# Fitting a minibinder to the methyltransferase RsmD

The surface covered here is a mix of greasy and polar side chains, spread over a helix, a short strand and the loops near the N-terminus. It belongs to the target, RsmD, a bacterial 16S rRNA (guanine(966)-N(2))-methyltransferase. The binder has 65 residues, forming two helices and a tail.

Target: MGGIRIIAGDMKGRLIPFSNREFDNADITSQKVKGALFSMIGEWLHGLSFLDLFAGSGQIGIEAMSRGADPTVMIESDPGRHRFIASCINVLSPPVMPMLLNMPANTAIDYLAGRGIRFDYIFLDPPYDRKHGDIPLYRDIIAHIVRRSILSPGGSILLQHYSGNQLDPEISPYQLLHTKKHGKTSLSRYS

Starting binder: DDDEKDYKRFIELLQQIQDLADSGGDEDEIERLMKEALELFNAKIKAFLNLDLSGKKVVDLVRAN

The predicted pose of the binder on its target:
């Protein structure tokens, strides 16, 4: 079956009807990675704010919202994907509406900073780069988050990336705390 | 006008899918409705440039105007 199920929270079991047509085994792997992410940061996010900086299907931001994050902010630069996510959220009719922004990630960082908004968790799943070694994009985005101070004190940046990527052990003042490998996909935490 | 009709049809399809999913309905019917919704989306909805979704239940705080 296509679509993406919400794993936990107030909307547990509900469907996000987003589908890449060649997504069968990747869907199962994505649910494992999504489960691992929320195992790292907690099952419930009440009182905590969550930013999904590369929303894609919206599944991570919507999952965080289902688990009680407020505010939940999702960023998607593709107008078509943004419109699709907006329509899915409309049908889900959550009791607290998330913020969904149609803009590039760096523009969103500036926008949110200008409004004085900070996040307890910031999730990064930028376009997948299967290149071994250094990936400047990740460093550049995290450095931008630092410059604009949109991570709350004690907060964490969570990065989904190819397991073969080499991440900086420090992007001052944040340190790479650990990486959890799930096959060719890894989750890393900076704090 | 016609854009609003197409969007309402799209939302109706998404609602039917969600209702079936919530009730444990036929997985083949869910998949068929998803194909129909995605075809309508790609053919008609994706291209809307100025559709205002904010008046219902969706928040869009930034526009590409």
């Amino acid at each position: 079956m296509g679509g993406i199920r919400i794993i936990a929270g107030d909307m547990k079991g509900r469907l996000i009807p987003f589908s890449n047509r060649e997504f069968d085994n990747a869907d199962i792997t994505s649910q494992k990675v999504k489960g691992a992410l929320f195992s790292m940061i907690g099952e419930w996010l009440h009182g905590l704010s969550f930013l999904d900086l590369f929303a894609g299907s919206g599944q991570i931001g919507i999952e965080a919202m289902s688990r009680g994050a407020d505010p939940t902010v999702m960023i998607e630069s593709d107008p078509g994907r943004h419109r699709f996510i907006a329509s899915c959220i409309n049908v889900l009719s959550p009791p607290v509406m998330p913020m969904l922004l149609n803009m590039p990630a760096n523009t969103a960082i500036d926008y949110l900073a200008g409004r004085g908004i900070r996040f307890d968790y910031i999730f990064l799943d930028p376009p997948y780069d299967r290149k071994h070694g250094d990936i400047p994009l990740y460093r550049d985005i995290i450095a931008h988050i630092v410059r604009r101070s949109i991570l709350s004190p004690g907060g964490s940046i969570l990065l989904q990336h190819y397991s073969g990527n080499q991440l900086d052990p420090e992007i001052s003042p944040y340190q790479l705390l650990h990486t959890k490998k799930h096959g060719k996909t890894s989750l890393s935490r900076y704090s | 006008d016609d854009d609003e009709k197409d969007y309402k049809r799209f939302i109706e399809l998404l609602q039917q899918i969600q209702d079936l999913a919530d009730s444990g309905g036929d997985e083949d019917e869910i998949e068929r409705l998803m194909k129909e919704a995605l075809e309508l989306f790609n053919a008609k909805i994706k291209a809307f440039l100025n559709l205002d979704l904010s008046g219902k239940k969706v928040v869009d705080l930034v526009r590409a105007n």

Every structure and binding effect below is computed, not measured. Each step mutates the working design, meaning the best binder so far, and is compared with it.

## 1. Binder positions 7 and 49

p.Tyr7His + p.Leu49Phe is predicted to impair binding. Tyr7, on the first helix, hydrogen-bonds to the target's Ser87, while the shorter histidine holds no steady contact. Phe49 leans more firmly on the target's Arg83 than leucine does, but the pose shifts and the pair is dropped.

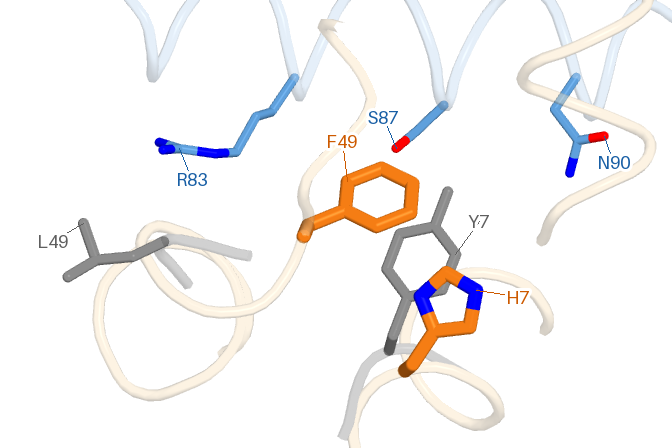
p.Tyr7His + p.Leu49Phe near target Arg83, Ser87 and Asn90, with old side chains gray, new ones orange and target residues blue. Here and below, any dashes link polar atoms that lie close in one sampled model; the text follows the consensus of the predictions, so the two can differ.

## 2. Binder positions 27 and 38

With p.Glu27Gln + p.Leu38Lys, binding is predicted to be severely impaired, and the binder cannot be placed reliably. Both sit on the second helix. Glu27 only grazes the target's Met1 and Arg5, whereas Leu38 rests against its Phe84, so a charge in that greasy contact is the likelier problem.

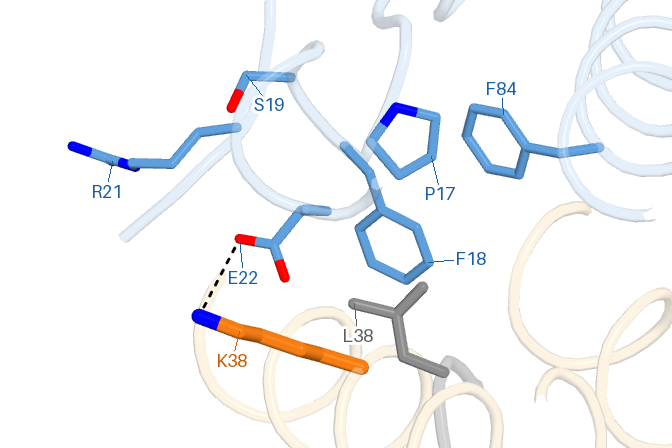
p.Leu38Lys with target Pro17, Phe18 and Phe84.

## 3. Binder positions 10 and 21

p.Phe10Met + p.Ala21Tyr is predicted to impair binding, leaving the pose uncertain. On the first helix, Phe10 meets the target's Phe84 and Ser87, and Ala21 its Leu15. Methionine gives up an aromatic face, and tyrosine may be too large for alanine's spot.

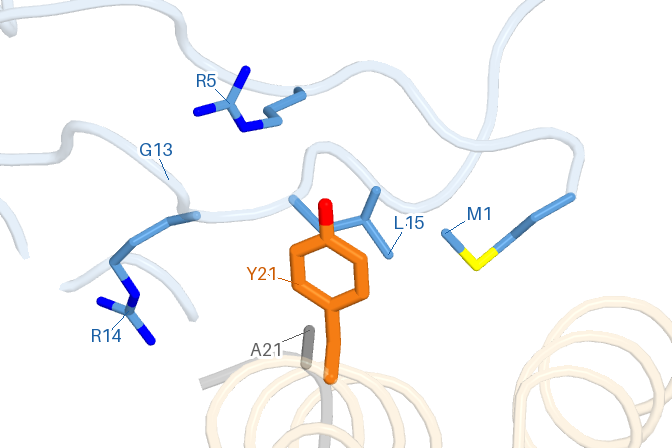
p.Ala21Tyr with target Gly13, Arg14 and Leu15.

## 4. Binder positions 10 and 22

p.Phe10Leu + p.Asp22Tyr sharply impairs predicted binding, and no dependable pose emerges. Position 10 again loses its ring, and tyrosine cannot replace Asp22's salt bridge to the target's Arg14. Either loss could be responsible.

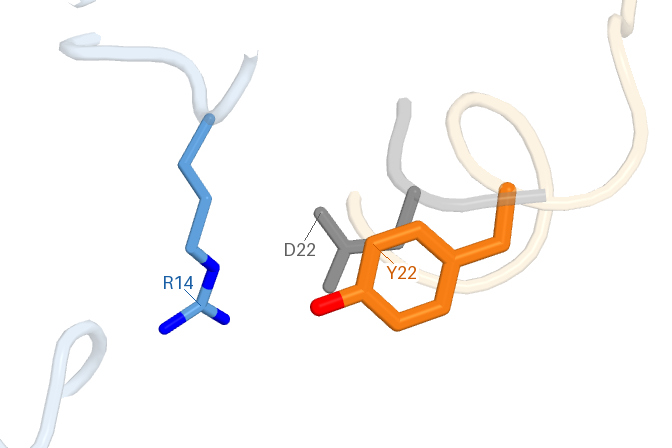
p.Asp22Tyr beside target Arg14, with the variant overlaid on the earlier pose.

## 5. Binder positions 15 and 36

p.Gln15Lys + p.Glu36Lys leaves predicted binding essentially unchanged. Lys15 lies against the target's Val91, which glutamine only brushes, and position 36 has no steady partner either way. The working design stays as it is.

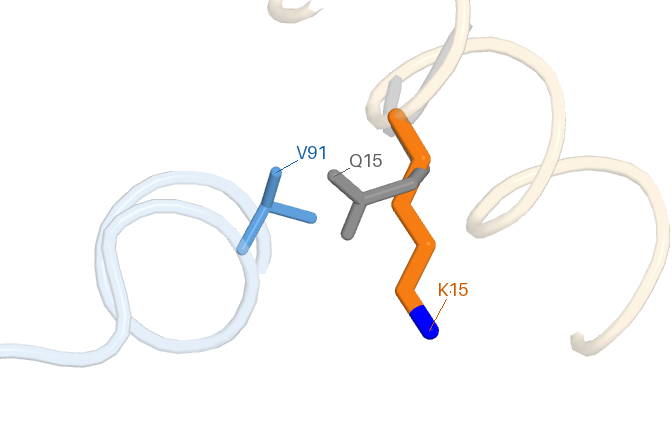
p.Gln15Lys beside target Val91.

## 6. Binder positions 7 and 46

Binding is predicted to be impaired by p.Tyr7Ile + p.Lys46Arg, and the placement becomes doubtful. Isoleucine has no hydroxyl for the target's Ser87, which may echo step 1. Lys46, on the second helix, only skims the target's Gly80 and Arg83, though arginine's bulkier tip could also matter.

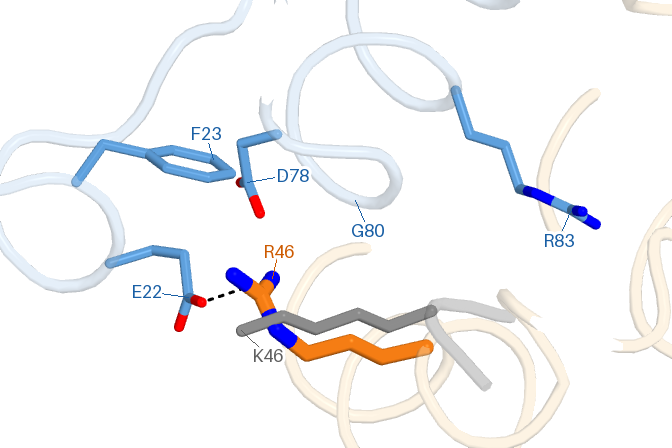
p.Lys46Arg with target Asp78, Gly80 and Arg83.

## 7. Binder positions 35 and 59

For p.Lys35Arg + p.Val59Thr, predicted binding is about the same, so neither is kept. Position 35 has no lasting target contact before or after. In the tail, Val59 grazes the target's Met97, Pro98 and Leu100, while Thr59 meets its His82 in a shifted pose.

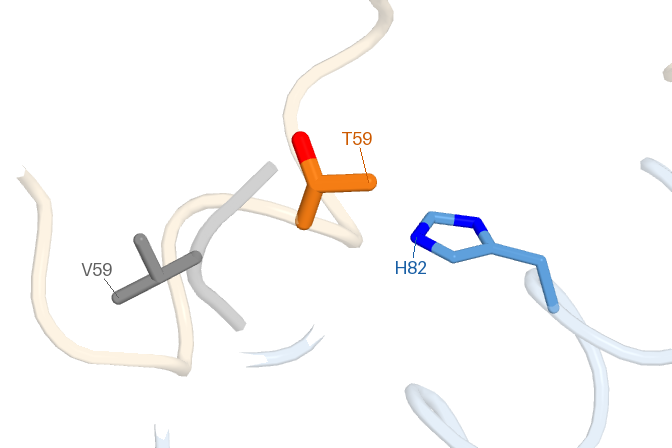
p.Val59Thr beside target His82, with the old binder overlaid on the new pose.

## 8. Binder positions 34 and 57

p.Met34Glu + p.Lys57Trp is predicted to impair binding. Met34 covers the target's Gly2, Gly3 and Pro17, but Glu34 reaches only its Met1, in a different pose. A carboxylate probably suits this nonpolar patch poorly. Tail position 57 merely swaps a faint contact with target Met97 for one with Asn20.

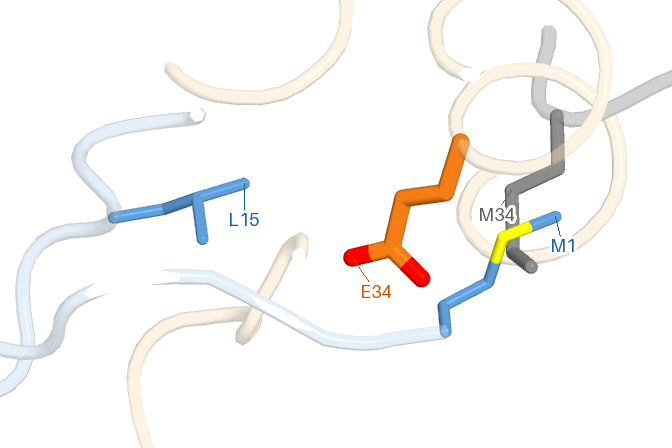
p.Met34Glu near target Met1 and Leu15, with the old binder overlaid on the new pose.

## 9. Binder positions 38 and 41

p.Leu38Val + p.Phe41Tyr impairs predicted binding and leaves the pose unresolved. Both original residues touch the target's Phe84, and Phe41 also meets its Gly80 and Arg83. Valine shortens the reach and tyrosine adds a hydroxyl, so either could disturb a close fit.

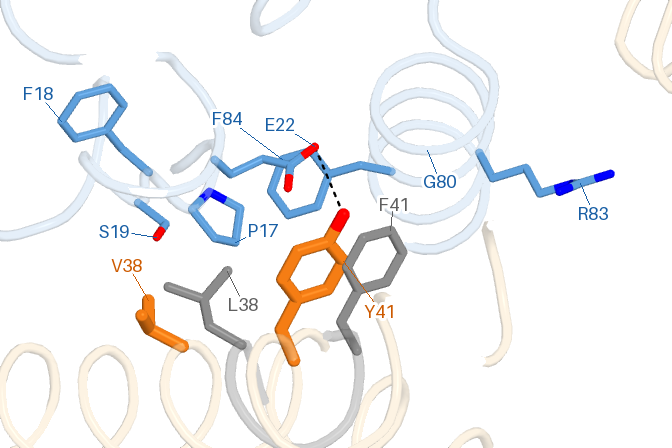
p.Leu38Val + p.Phe41Tyr with target Pro17, Gly80, Arg83 and Phe84.

## 10. Binder positions 34 and 61

p.Met34Phe + p.Leu61Phe is predicted to impair binding badly, with no trustworthy placement. A rigid ring may not follow the target's Gly2, Gly3 and Pro17 as flexible methionine does. Leu61, in the tail, has only a glancing contact with the target's Met99.

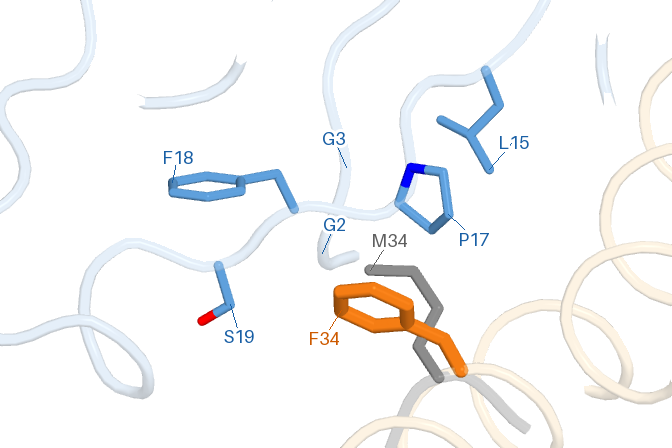
p.Met34Phe with target Gly2, Gly3 and Pro17.

## 11. Binder positions 30 and 61

Predicted binding is impaired by p.Ile30Met + p.Leu61Pro. Ile30, on the second helix, brushes the target's Met1 and Leu15, and methionine settles against Met1. However, Pro61 loses the faint contact with target Met99, and binder Phe41 lets go of target Arg83. These losses may outweigh the gain.

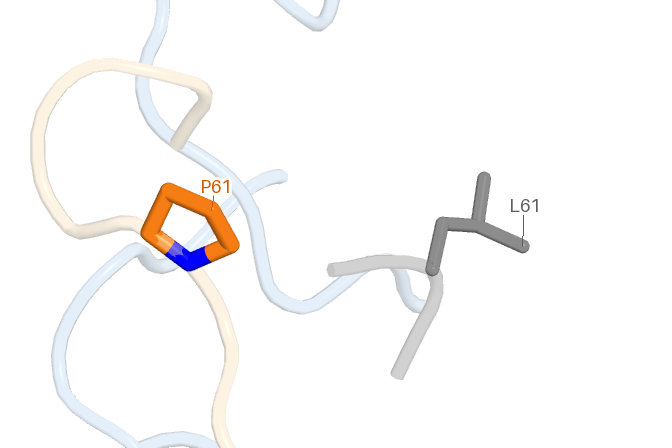
p.Leu61Pro, with the old binder overlaid on the new pose and no target residue close enough to draw.

## 12. Binder positions 15 and 18

p.Gln15Arg + p.Gln18Asn is predicted to improve binding greatly and becomes the working design. Arg15, like glutamine, only grazes the target's Val91. Asn18 gives up Val91 but keeps its contact with the target's Arg14 and its hydrogen bond to the Leu15 backbone.

The pose shifts, bringing binder Ile17 and Met34 onto target Leu15, and binder Leu38 onto target Pro17. The shorter amide may draw the helices closer, although neither mutation is tested alone.

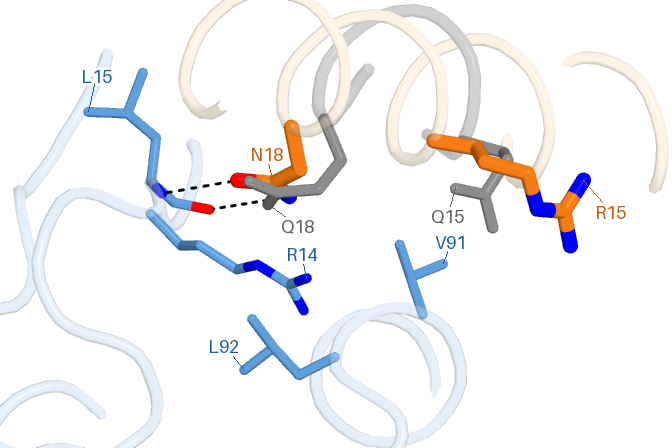
p.Gln15Arg + p.Gln18Asn with target Arg14, Leu15 and Val91.

## 13. Binder positions 21 and 38

p.Ala21Lys + p.Leu38Met is predicted to impair binding heavily, and the pose becomes unreliable. Leu38 now nestles among the target's Pro17, Phe18 and Phe84, where unbranched methionine may fit less well. Lysine also adds length and charge where Ala21 skims the target's Gly13 and Leu15.

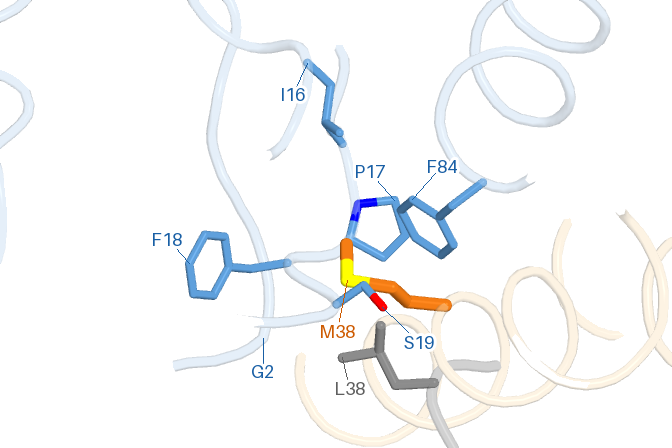
p.Leu38Met with target Pro17, Phe18 and Phe84, the variant overlaid on the earlier pose.

## 14. Binder positions 21 and 35

With p.Ala21Val + p.Lys35Arg, binding is predicted to improve, and both mutations join the working design. In a different pose, Val21 rests against the target's Arg14, replacing alanine's light contacts. Arg35 still has no steady partner, so the compact, nonpolar valine is the more plausible contributor.

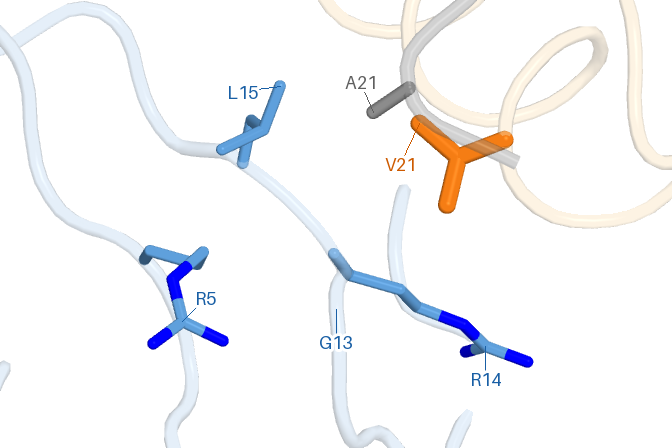
p.Ala21Val with target Gly13, Arg14 and Leu15.

## 15. Binder positions 46 and 50

p.Lys46Arg + p.Asn50Leu strongly impairs predicted binding, and the binder has no convincing placement. In the working design, Lys46 hydrogen-bonds to the target's Ser19 backbone. Asn50, in the tail, bonds to target Asp78 and, through its own backbone, to Arg81. Leucine cannot make the Asp78 bond, and arginine may upset the Ser19 geometry.

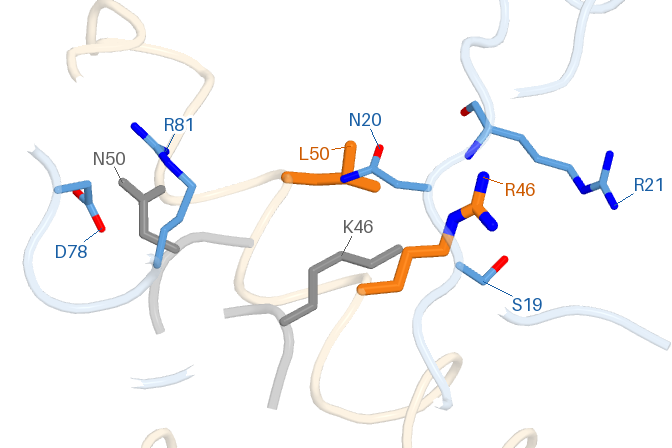
p.Lys46Arg + p.Asn50Leu with target Ser19, Asp78 and Arg81, the variant overlaid on the earlier pose.

## 16. Binder positions 52 and 59

A large impairment of binding is predicted for p.Asp52Tyr + p.Val59Thr, with the pose in doubt. Asp52 only brushes the target's Asn20, and Val59 its Pro127. Such light tail contacts do not explain the result.

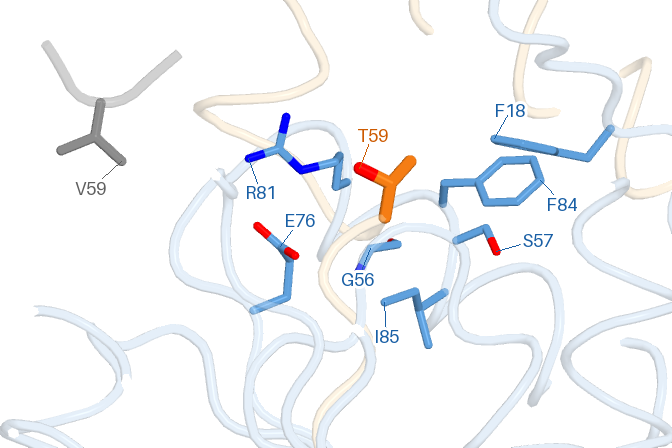
p.Val59Thr with target Phe18, Arg81 and Phe84, the variant overlaid on the earlier pose.

## 17. Binder positions 10 and 17

p.Phe10Glu + p.Ile17Phe is predicted to impair binding severely, leaving no settled pose. Glutamate puts a charge where Phe10 lies against the target's Pro17 and Phe84. A ring at position 17 may also crowd the target's Leu15, which isoleucine contacts.

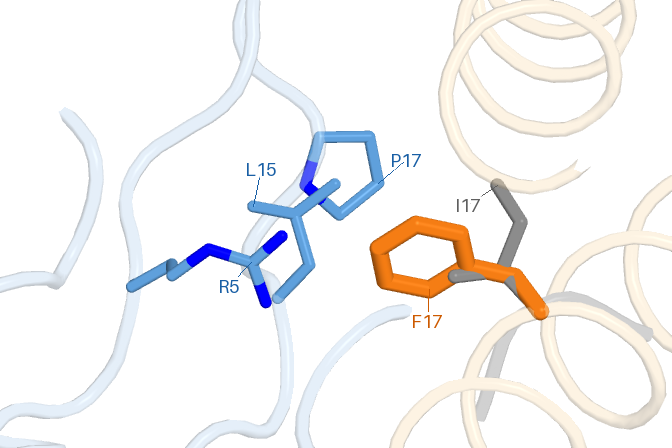
p.Ile17Phe with target Arg5, Leu15 and Pro17.

## 18. Binder positions 34 and 54

p.Met34Glu + p.Ser54Thr greatly impairs predicted binding, and the placement is again uncertain. Met34 now spans the target's Met1, Leu15 and Pro17, probably poor company for a charge. Threonine's extra methyl could also intrude where Ser54 meets the target's Asn20 and Arg21.

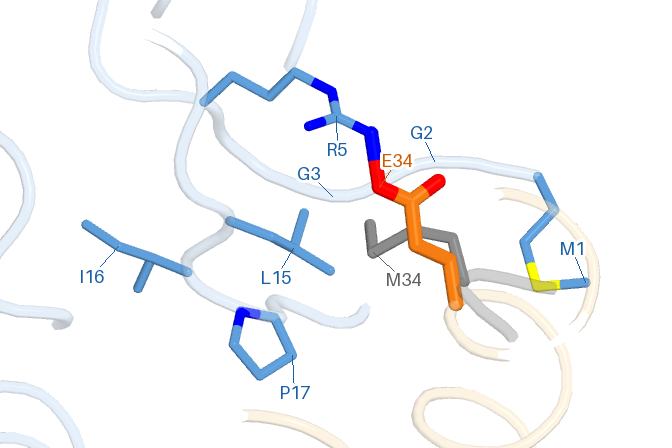
p.Met34Glu with target Met1, Leu15 and Pro17.

## What this target wants from a binder

The best design comes from step 14 and carries p.Gln15Arg + p.Gln18Asn + p.Ala21Val + p.Lys35Arg. Its modelled interface is confident, and its predicted binding is far better than the starting binder's.

Final binder: DDDEKDYKRFIELLRQINDLVDSGGDEDEIERLMREALELFNAKIKAFLNLDLSGKKVVDLVRAN

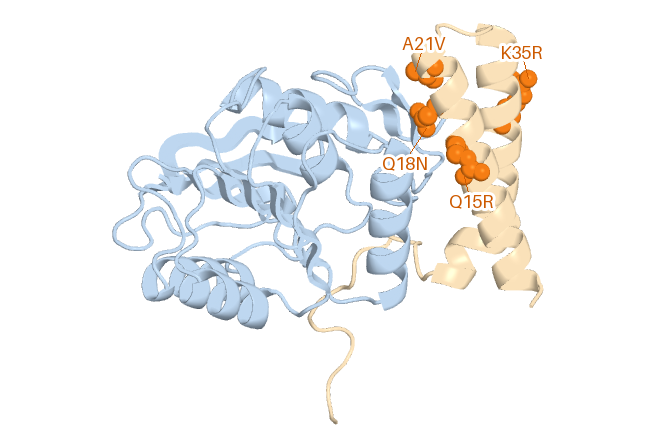
The final complex, with the target pale blue, the binder pale orange and side chains that differ from the start as orange spheres.

The predictions favor a nonpolar center over the target's Leu15, Pro17, Phe18 and Phe84. The binder supplies it with aromatic Phe10 and Phe41, aliphatic Leu14, Ile17 and Leu38, and flexible Met34.

Around that center, they favor well-placed polar groups. Binder Tyr7 hydrogen-bonds to target Ser87, Lys46 to the Ser19 backbone, and Asn50 to Asp78. Facing the target's Arg14 and Leu15, the preferred set is a short amide at 18, a small hydrophobe at 21 and an acid at 22.

Since all mutations come in pairs, the warnings are inferences. The predictions argue against charges at binder positions 10, 34 and 38, long or bulky residues at 21, and reshaping the central hydrophobes, even conservatively. They also discourage giving up the hydrogen bonds at 7 and 50 or the salt bridge at 22.